The site on this YbaB/EbfC DNA-binding family protein from Nocardia posed a mixed chemical problem. A strand edge offered backbone hydrogen bonds, the helices beside it presented leucines to be covered, and charged side chains and flexible loops bordered both. A binder had to bury the greasy surface without leaving the polar groups short of partners.

Target sequence: MVVDGVPVTVMIERPEVDRAGIAWRCRLRVVRGNGRLEQSQVVGGSAGAVLQQALDLAGERLGVSEEVLLGGADVGGILG

Starting 70-residue minibinder: DEEVEEYLEELSLKGWLGAAANPADPAQRIFFFIKIPPKISDLTPDERAVIERIARHKLPAYRRFLRAQQ

All structures and changes in binding described here were computed predictions, and none was measured.

In the starting design, the binder's second strand paired with target V8, V10 and I12, its second helix lay against the target's helices, and its first strand reached toward the target's C-terminal region. Each mutant was made from the parent sequence, meaning the best design up to that point, and compared with it.

## Mutant 1: D46Y

Against the target, D46Y was predicted to perform far worse than the parent sequence. Binder D46, in the second helix, had hydrogen-bonded to target S46 and the backbone of G48. With tyrosine, no reliable bound arrangement emerged. A short carboxylate suits the exposed backbone amides at the start of a helix, and a bulky ring probably could not take its place.

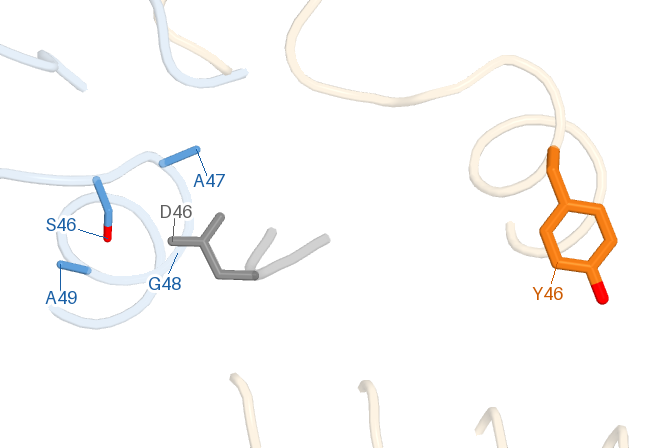
D46Y is laid onto the parent's pose near target S46, A47 and G48, with the old side chain gray, the new one orange and target residues blue. In every panel, a dashed line is a polar contact in that particular model; a bond that most other predictions lack is treated as absent in the text.

## Mutant 2: L11V/E47D/K58G

Calculations indicated that L11V/E47D/K58G strongly disfavored complex formation. In the binder's second helix, E47 had formed a salt bridge with target R14, and K58 had hydrogen-bonded to the backbone of target G72. Binder L11, in the first helix, had no lasting contact. The mutant could not be placed with confidence. Shortening the acid or removing the lysine could each have broken a polar link.

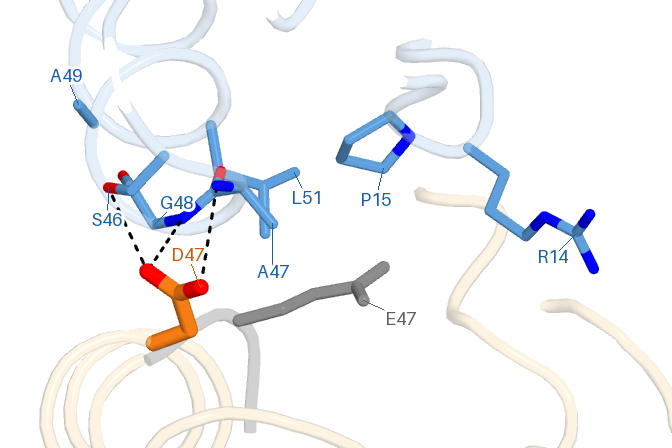
E47D is shown with target R14, P15 and A47.

## Mutant 3: D46L/E47Q/H57R

The predicted consequence of D46L/E47Q/H57R was greatly weakened binding. Leucine could not make binder D46's side-chain hydrogen bonds, and glutamine lacked the charge that paired binder E47 with target R14. Binder H57, farther along the helix, had only grazed target L70. No convincing complex formed, plausibly because both acids were gone, though the edits were not separated.

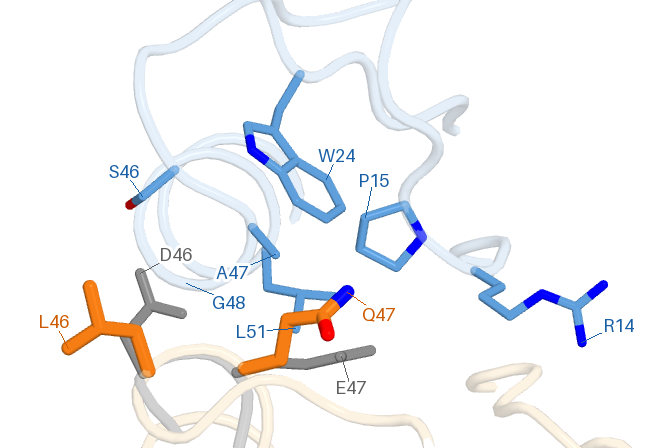
E47Q and D46L appear beside target R14, P15, S46 and G48.

## Mutant 4: R29P

On evaluation, R29P was predicted to bind more strongly than the parent sequence. This binder loop residue led into the second strand. Proline kept arginine's packing against target P7 and its backbone hydrogen bond with target V8, and added contact with target G5. Its ring may also have held the loop in a shape ready for pairing. The edit was carried forward.

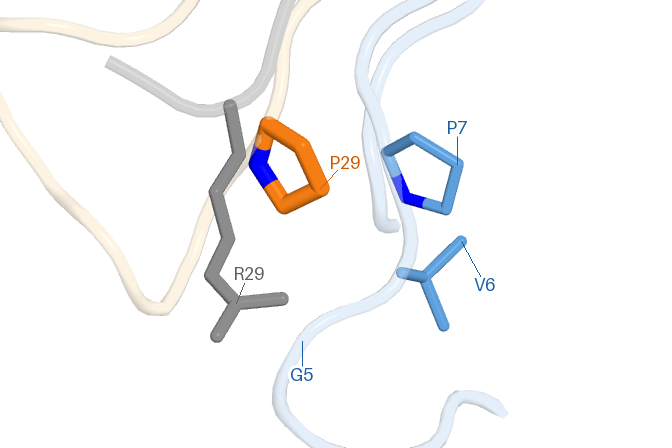
R29P is shown with target G5, V6 and P7.

## Mutant 5: A19W/T44E

A19W/T44E was flagged by the calculations as probably tighter than the parent sequence. Alanine in the binder's first strand had only brushed the target, whereas W19 hydrogen-bonded to the backbone of target L69. In the binder loop, E44 kept threonine's contact with target A47 and also reached target W24. Binder F32 meanwhile traded target L55 and L70 for A58. Either longer side chain may have helped by spanning a gap, and both were kept.

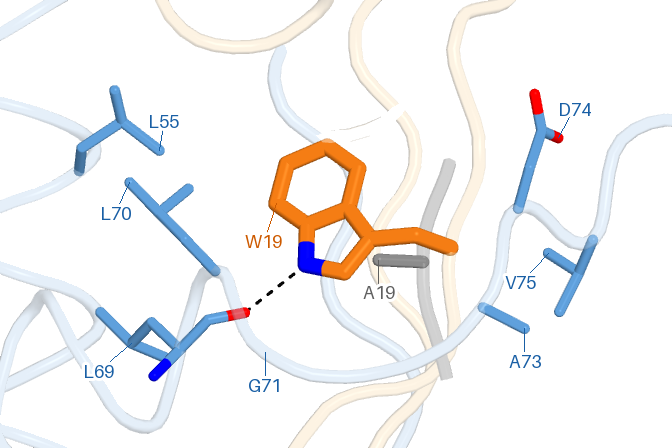
A19W appears among target L69, L70, G71 and A73.

## Mutant 6: G18R/H57Q

G18R/H57Q pushed predicted binding essentially nowhere. In the binder's first strand, R18 packed against target L79 where glycine had made only glancing contacts, and W16 gained target M11. In the second helix, Q57 loosened the contact that histidine had by then made with target L70. Small gains and losses may have cancelled, and the parent sequence stayed unchanged.

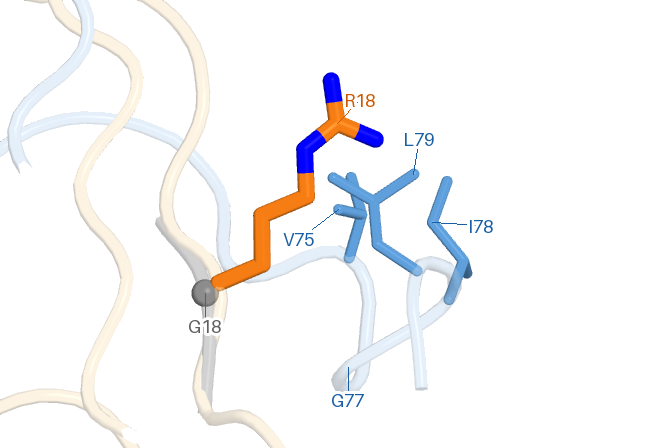
G18R is shown near target V75, G77, I78 and L79.

## Mutant 7: W19P/F31E/A61S

Against the target, W19P/F31E/A61S performed worse than the parent sequence in the prediction. Binder P19 lost the hydrogen bond to target L69. Binder E31 kept the strand pairing and contact with target P7 but lost target V75, while binder position 61 had no steady contact before or after. The binder also shifted on the target. Losing either aromatic ring, or putting proline in a strand, could have been responsible.

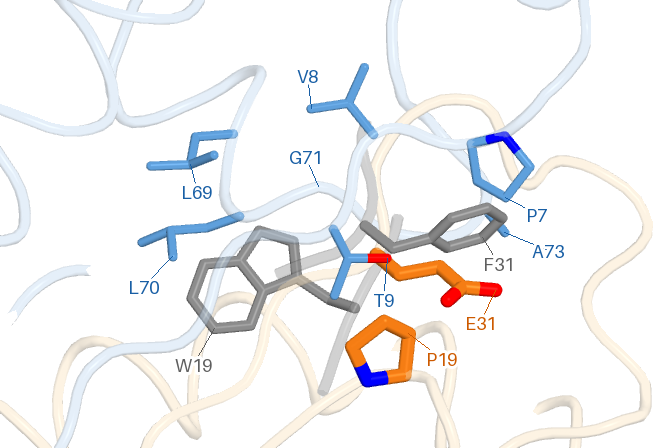
F31E and W19P appear with target P7, V8, T9, L69 and L70.

## Mutant 8: F32R/D42G

Calculations indicated that F32R/D42G heavily disfavored the complex. Binder F32 had pointed from the second strand into target V10, A58, L62 and L69, and the backbone of binder loop residue D42 had hydrogen-bonded to target R14. No dependable pose was found. Burying a charge among nonpolar residues was a likely cost, although glycine may also have slackened the loop.

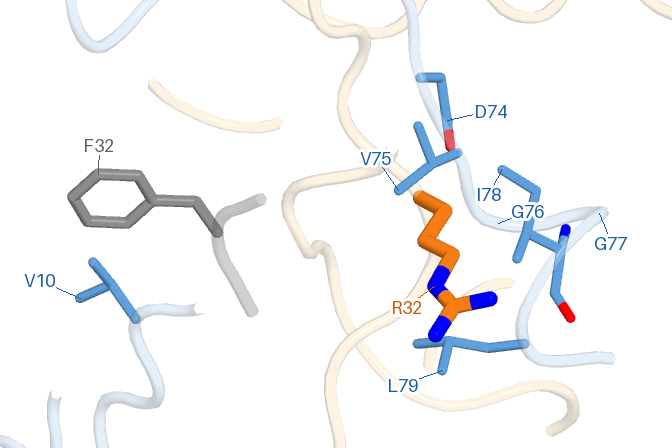
F32R is laid onto the parent's pose near target V10, V75 and L79.

## Mutant 9: I30F/F32V

The computed consequence of I30F/F32V was strengthened binding. Binder F30 kept isoleucine's contacts with target V8 and L62 and added M1, V68 and L69. Binder V32 retained only target V10 from phenylalanine's former partners. The binder's first strand also gained backbone hydrogen bonds with target G77 and L79. Because the edited positions shared one face of the strand, moving the ring along it may have filled the hydrophobic surface better. The pair was carried forward.

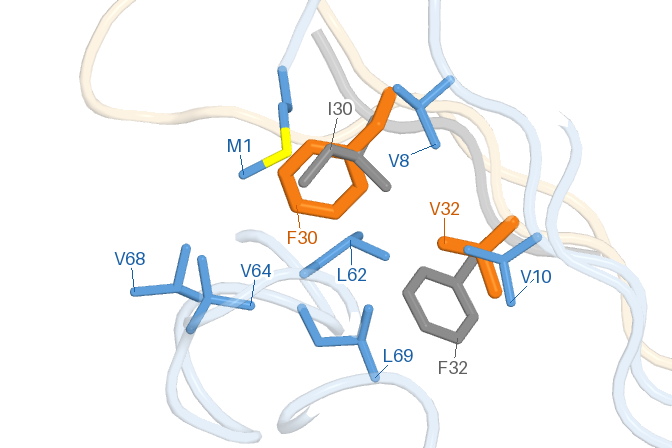
I30F and F32V are shown against target V8, V10, L62, V68 and L69.

## Mutant 10: F30I/K58L

When evaluated, F30I/K58L was expected to bind more weakly than the parent sequence. Binder I30 reached only target L62. Binder L58 touched target A73 but lost lysine's hydrogen bond, which in this parent went to the backbone of target L70. The binder's first strand also let go of target L79. New contacts elsewhere apparently did not compensate, and either edit could have contributed.

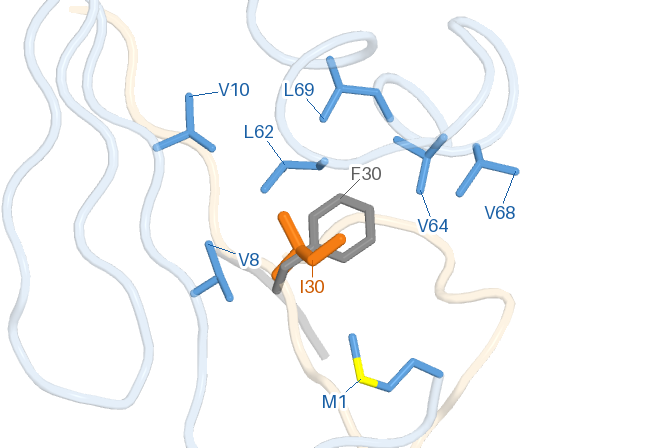
F30I appears with target V8, L62, V68 and L69.

## Mutant 11: A21P/V32A/F33Y

A21P/V32A/F33Y was flagged in the modelling as probably far looser than the parent sequence. Binder A32 scarcely reached target V10, against which valine had packed. Binder Y33 kept the strand pairing but exchanged target T9 and L79 for M11, and binder position 21 remained marginal. The pose moved, and backbone bonds to target G77 and L79 disappeared. A cavity left by alanine and a first strand distorted by proline were both plausible causes.

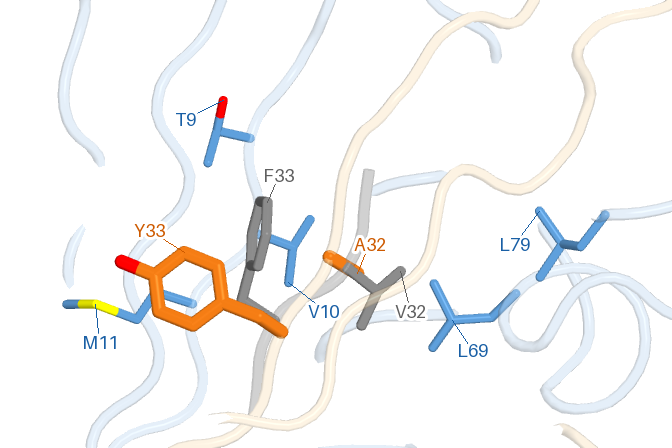
F33Y and V32A are shown beside target T9, V10, M11 and L79.

## Mutant 12: F31E

Put simply, F31E pushed predicted binding downward. Glutamate preserved the backbone bonds with target V8 and V10 but lost the ring's packing against target P7, T9 and L79. The binder's first strand also lost its links to target G77 and L79. This single edit suggested that strand pairing needed a nonpolar cover here, which fitted mutant 7 too.

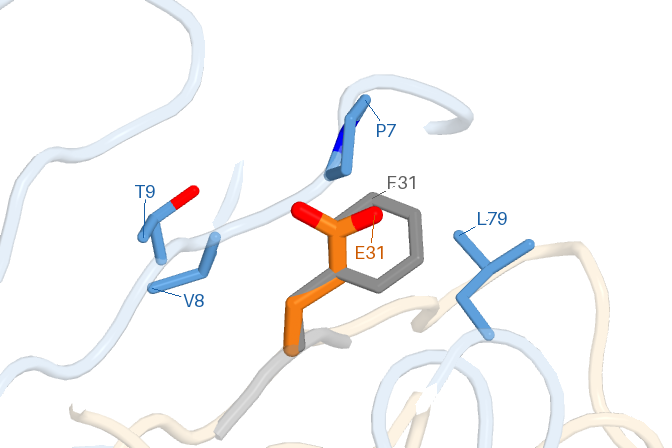
F31E appears with target P7, V8, T9 and L79.

## Mutant 13: E47D/R53Q

Against the target, E47D/R53Q was computed to perform far worse than the parent sequence. In the binder's second helix, E47 had paired with target R14, while R53 had bridged to target E66 and hydrogen-bonded to target Q52. The mutant had no trustworthy placement. Aspartate kept the charge with less reach and glutamine carried none, so both salt bridges may have suffered.

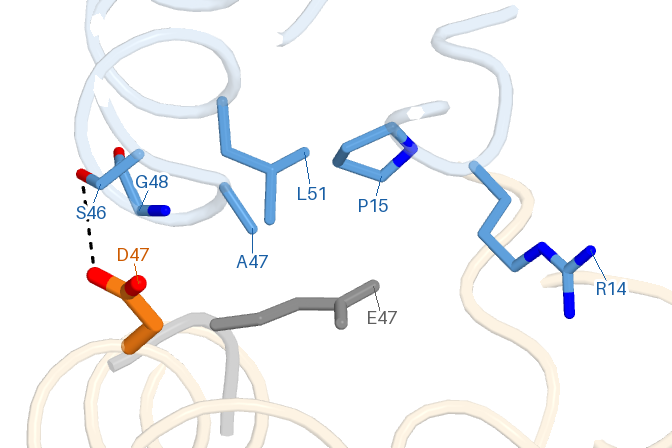
E47D is shown near target R14, P15 and L51.

## Mutant 14: K58Q

Calculations indicated that K58Q disfavored complex formation. Binder K58 had hydrogen-bonded to the backbone of target L70 and packed against target I78, whereas glutamine only skimmed target L70. Backbone bonds to target G77 and L79 were lost as well. The shorter, neutral side chain seemed less able to reach the carbonyl at the end of the target helix.

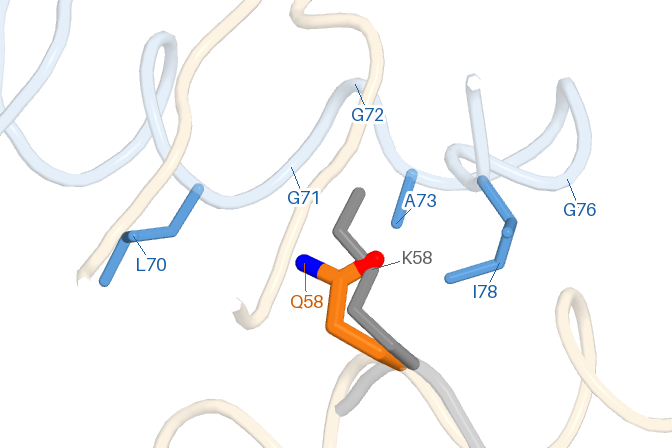
K58Q appears beside target L70, G72 and I78.

## Mutant 15: N22L/E44W/H57R

The modelled consequence of N22L/E44W/H57R was stronger binding. Binder R57 formed a salt bridge with target E67 and packed against target L70, where histidine had made only light contact. Binder W44 met target W24 and A47 as glutamate had, but offered a broader nonpolar face. Binder L22, in a loop, made no persistent contact. The salt bridge and aromatic packing may have outweighed some lost contact with target L79, though neither was tested alone. All three edits were kept.

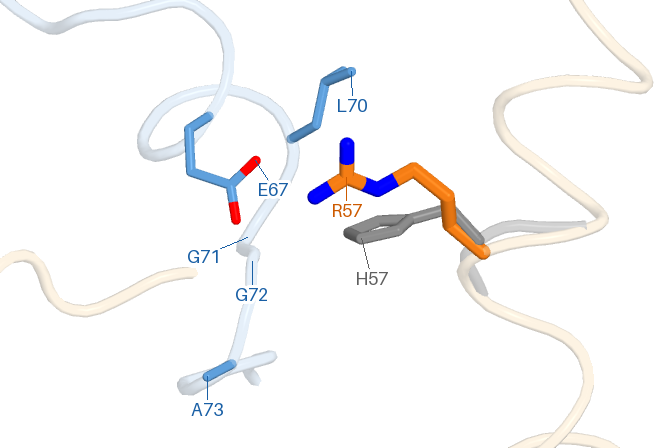
H57R is shown with target E67, L70 and G71.

## Mutant 16: W19A

On evaluation, W19A was predicted to bind far more weakly than the parent sequence. Alanine still packed against target L70 but lost the hydrogen bond to the backbone of target L69. Binder P23, I54 and R57 also lost contact with target V68, L55 and L70, respectively. The indole probably served both as a hydrogen-bond donor and as a brace for the surrounding interface.

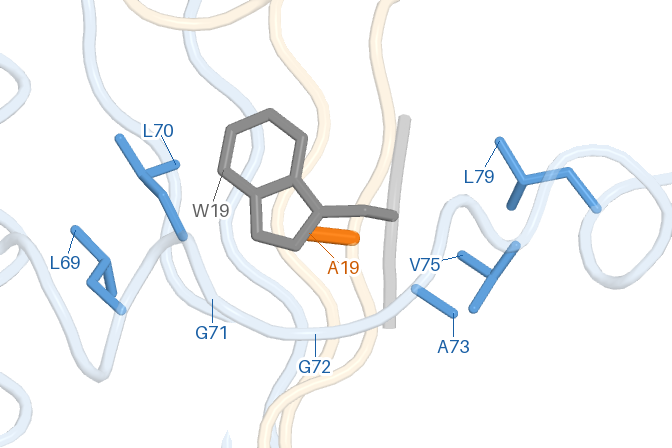
W19A appears among target L69, L70, A73 and V75.

## Mutant 17: F33Y/L43A

The calculations flagged F33Y/L43A as probably looser than the parent sequence. Binder Y33 kept phenylalanine's contacts and added target L79, while binder loop position 43 only brushed target R14 in either form. Farther off, binder P29 lost its packing against target P7 and its backbone bond with target V8. Contacts at the edited positions did not explain the result.

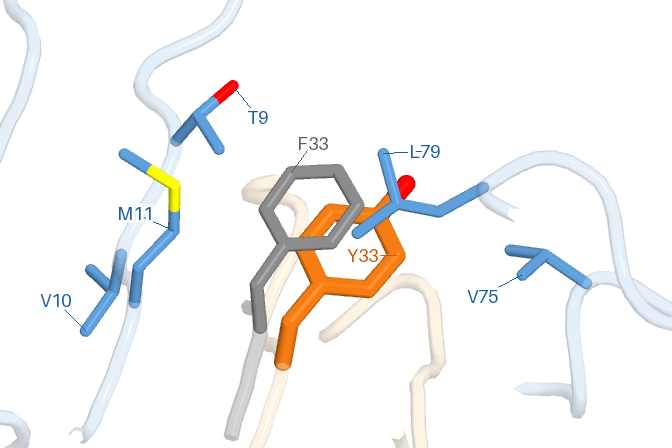
F33Y is shown near target T9, M11 and L79.

## Mutant 18: E47D/K58L

In short, E47D/K58L pushed expected binding sharply downward. Binder E47 had paired with target R14 and rested against target P15, and binder K58 had bonded to the backbone of target L70. No credible complex was obtained. Every mutant containing E47D behaved this way, which suggested that glutamate's length mattered, although that edit was never made alone.

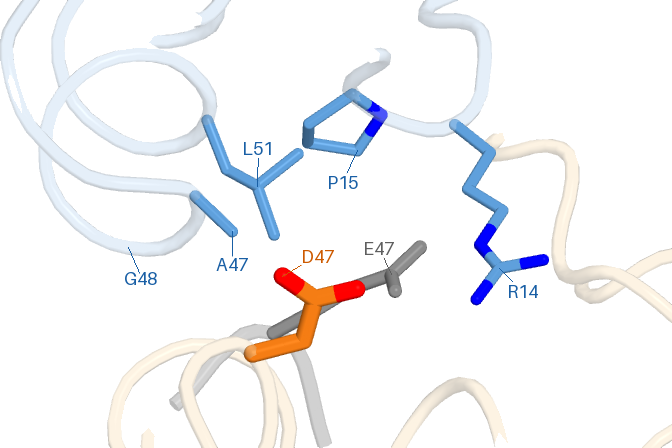
E47D appears with target R14, P15, A47 and G48.

## Mutant 19: K58R

Against the target, K58R was predicted to perform worse than the parent sequence. Arginine kept the hydrogen bond to the backbone of target L70 and added another to target G72. Elsewhere, binder F30 gained target V64 and binder P23 lost target V68. These contacts did not readily explain the decline, though the bulkier guanidinium group may have fitted less comfortably than lysine's amine.

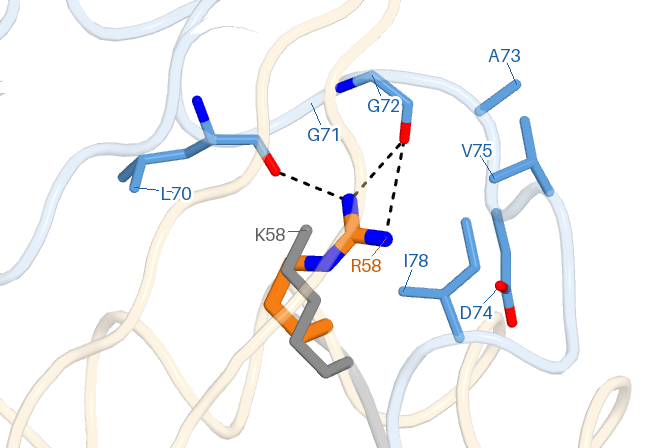
K58R is shown beside target L70, G71 and G72.

## What the target wanted

The best design was mutant 15, which differed from the start by A19W/N22L/R29P/I30F/F32V/T44W/H57R. It was predicted to bind far better than the starting design, and its interface was modelled with confidence.

Final sequence: DEEVEEYLEELSLKGWLGWAALPADPAQPFFVFIKIPPKISDLWPDERAVIERIARRKLPAYRRFLRAQQ

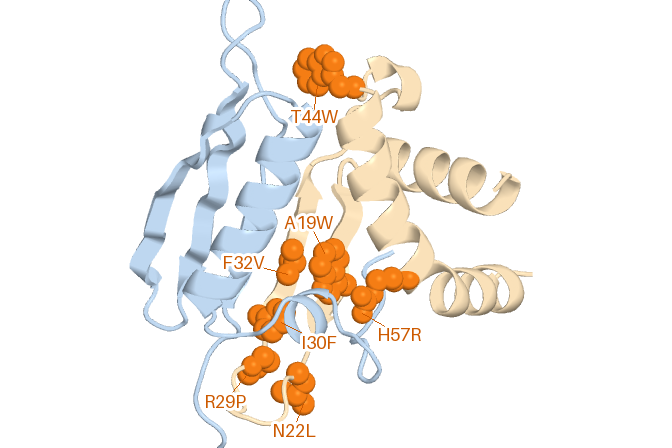
The whole final complex is shown with the target pale blue, the binder pale orange and the side chains that differ from the start as orange spheres.

The predictions favored a binder strand paired with target V8, V10 and I12 and covered by nonpolar side chains. On the binder, that meant proline at 29 and phenylalanine at 31, each supported by a single edit, and the combination of F30 and V32 facing target V8, V10, L62 and L69. Binder F33 lay over target T9 and M11. Beside this strand, binder W19 was strongly preferred to alanine at the backbone of target L69.

Around that core, the predictions favored polar groups of particular length and charge: binder D46 at target S46 and G48, binder E47 at target R14, and binder K58 at the backbone of target L70. Binder R53 and R57 opposite target E66 and E67, and binder W44 against target W24, also belonged to the favored design, though their evidence came only from combined edits.

The predictions argued against tyrosine at binder position 46, glutamate at 31, alanine at 19, and glutamine or even arginine at 58. With less certainty about the individual edits, they also disfavored a shorter or neutral residue at binder position 47, arginine or alanine at 32, tyrosine at 33, and proline within the first strand.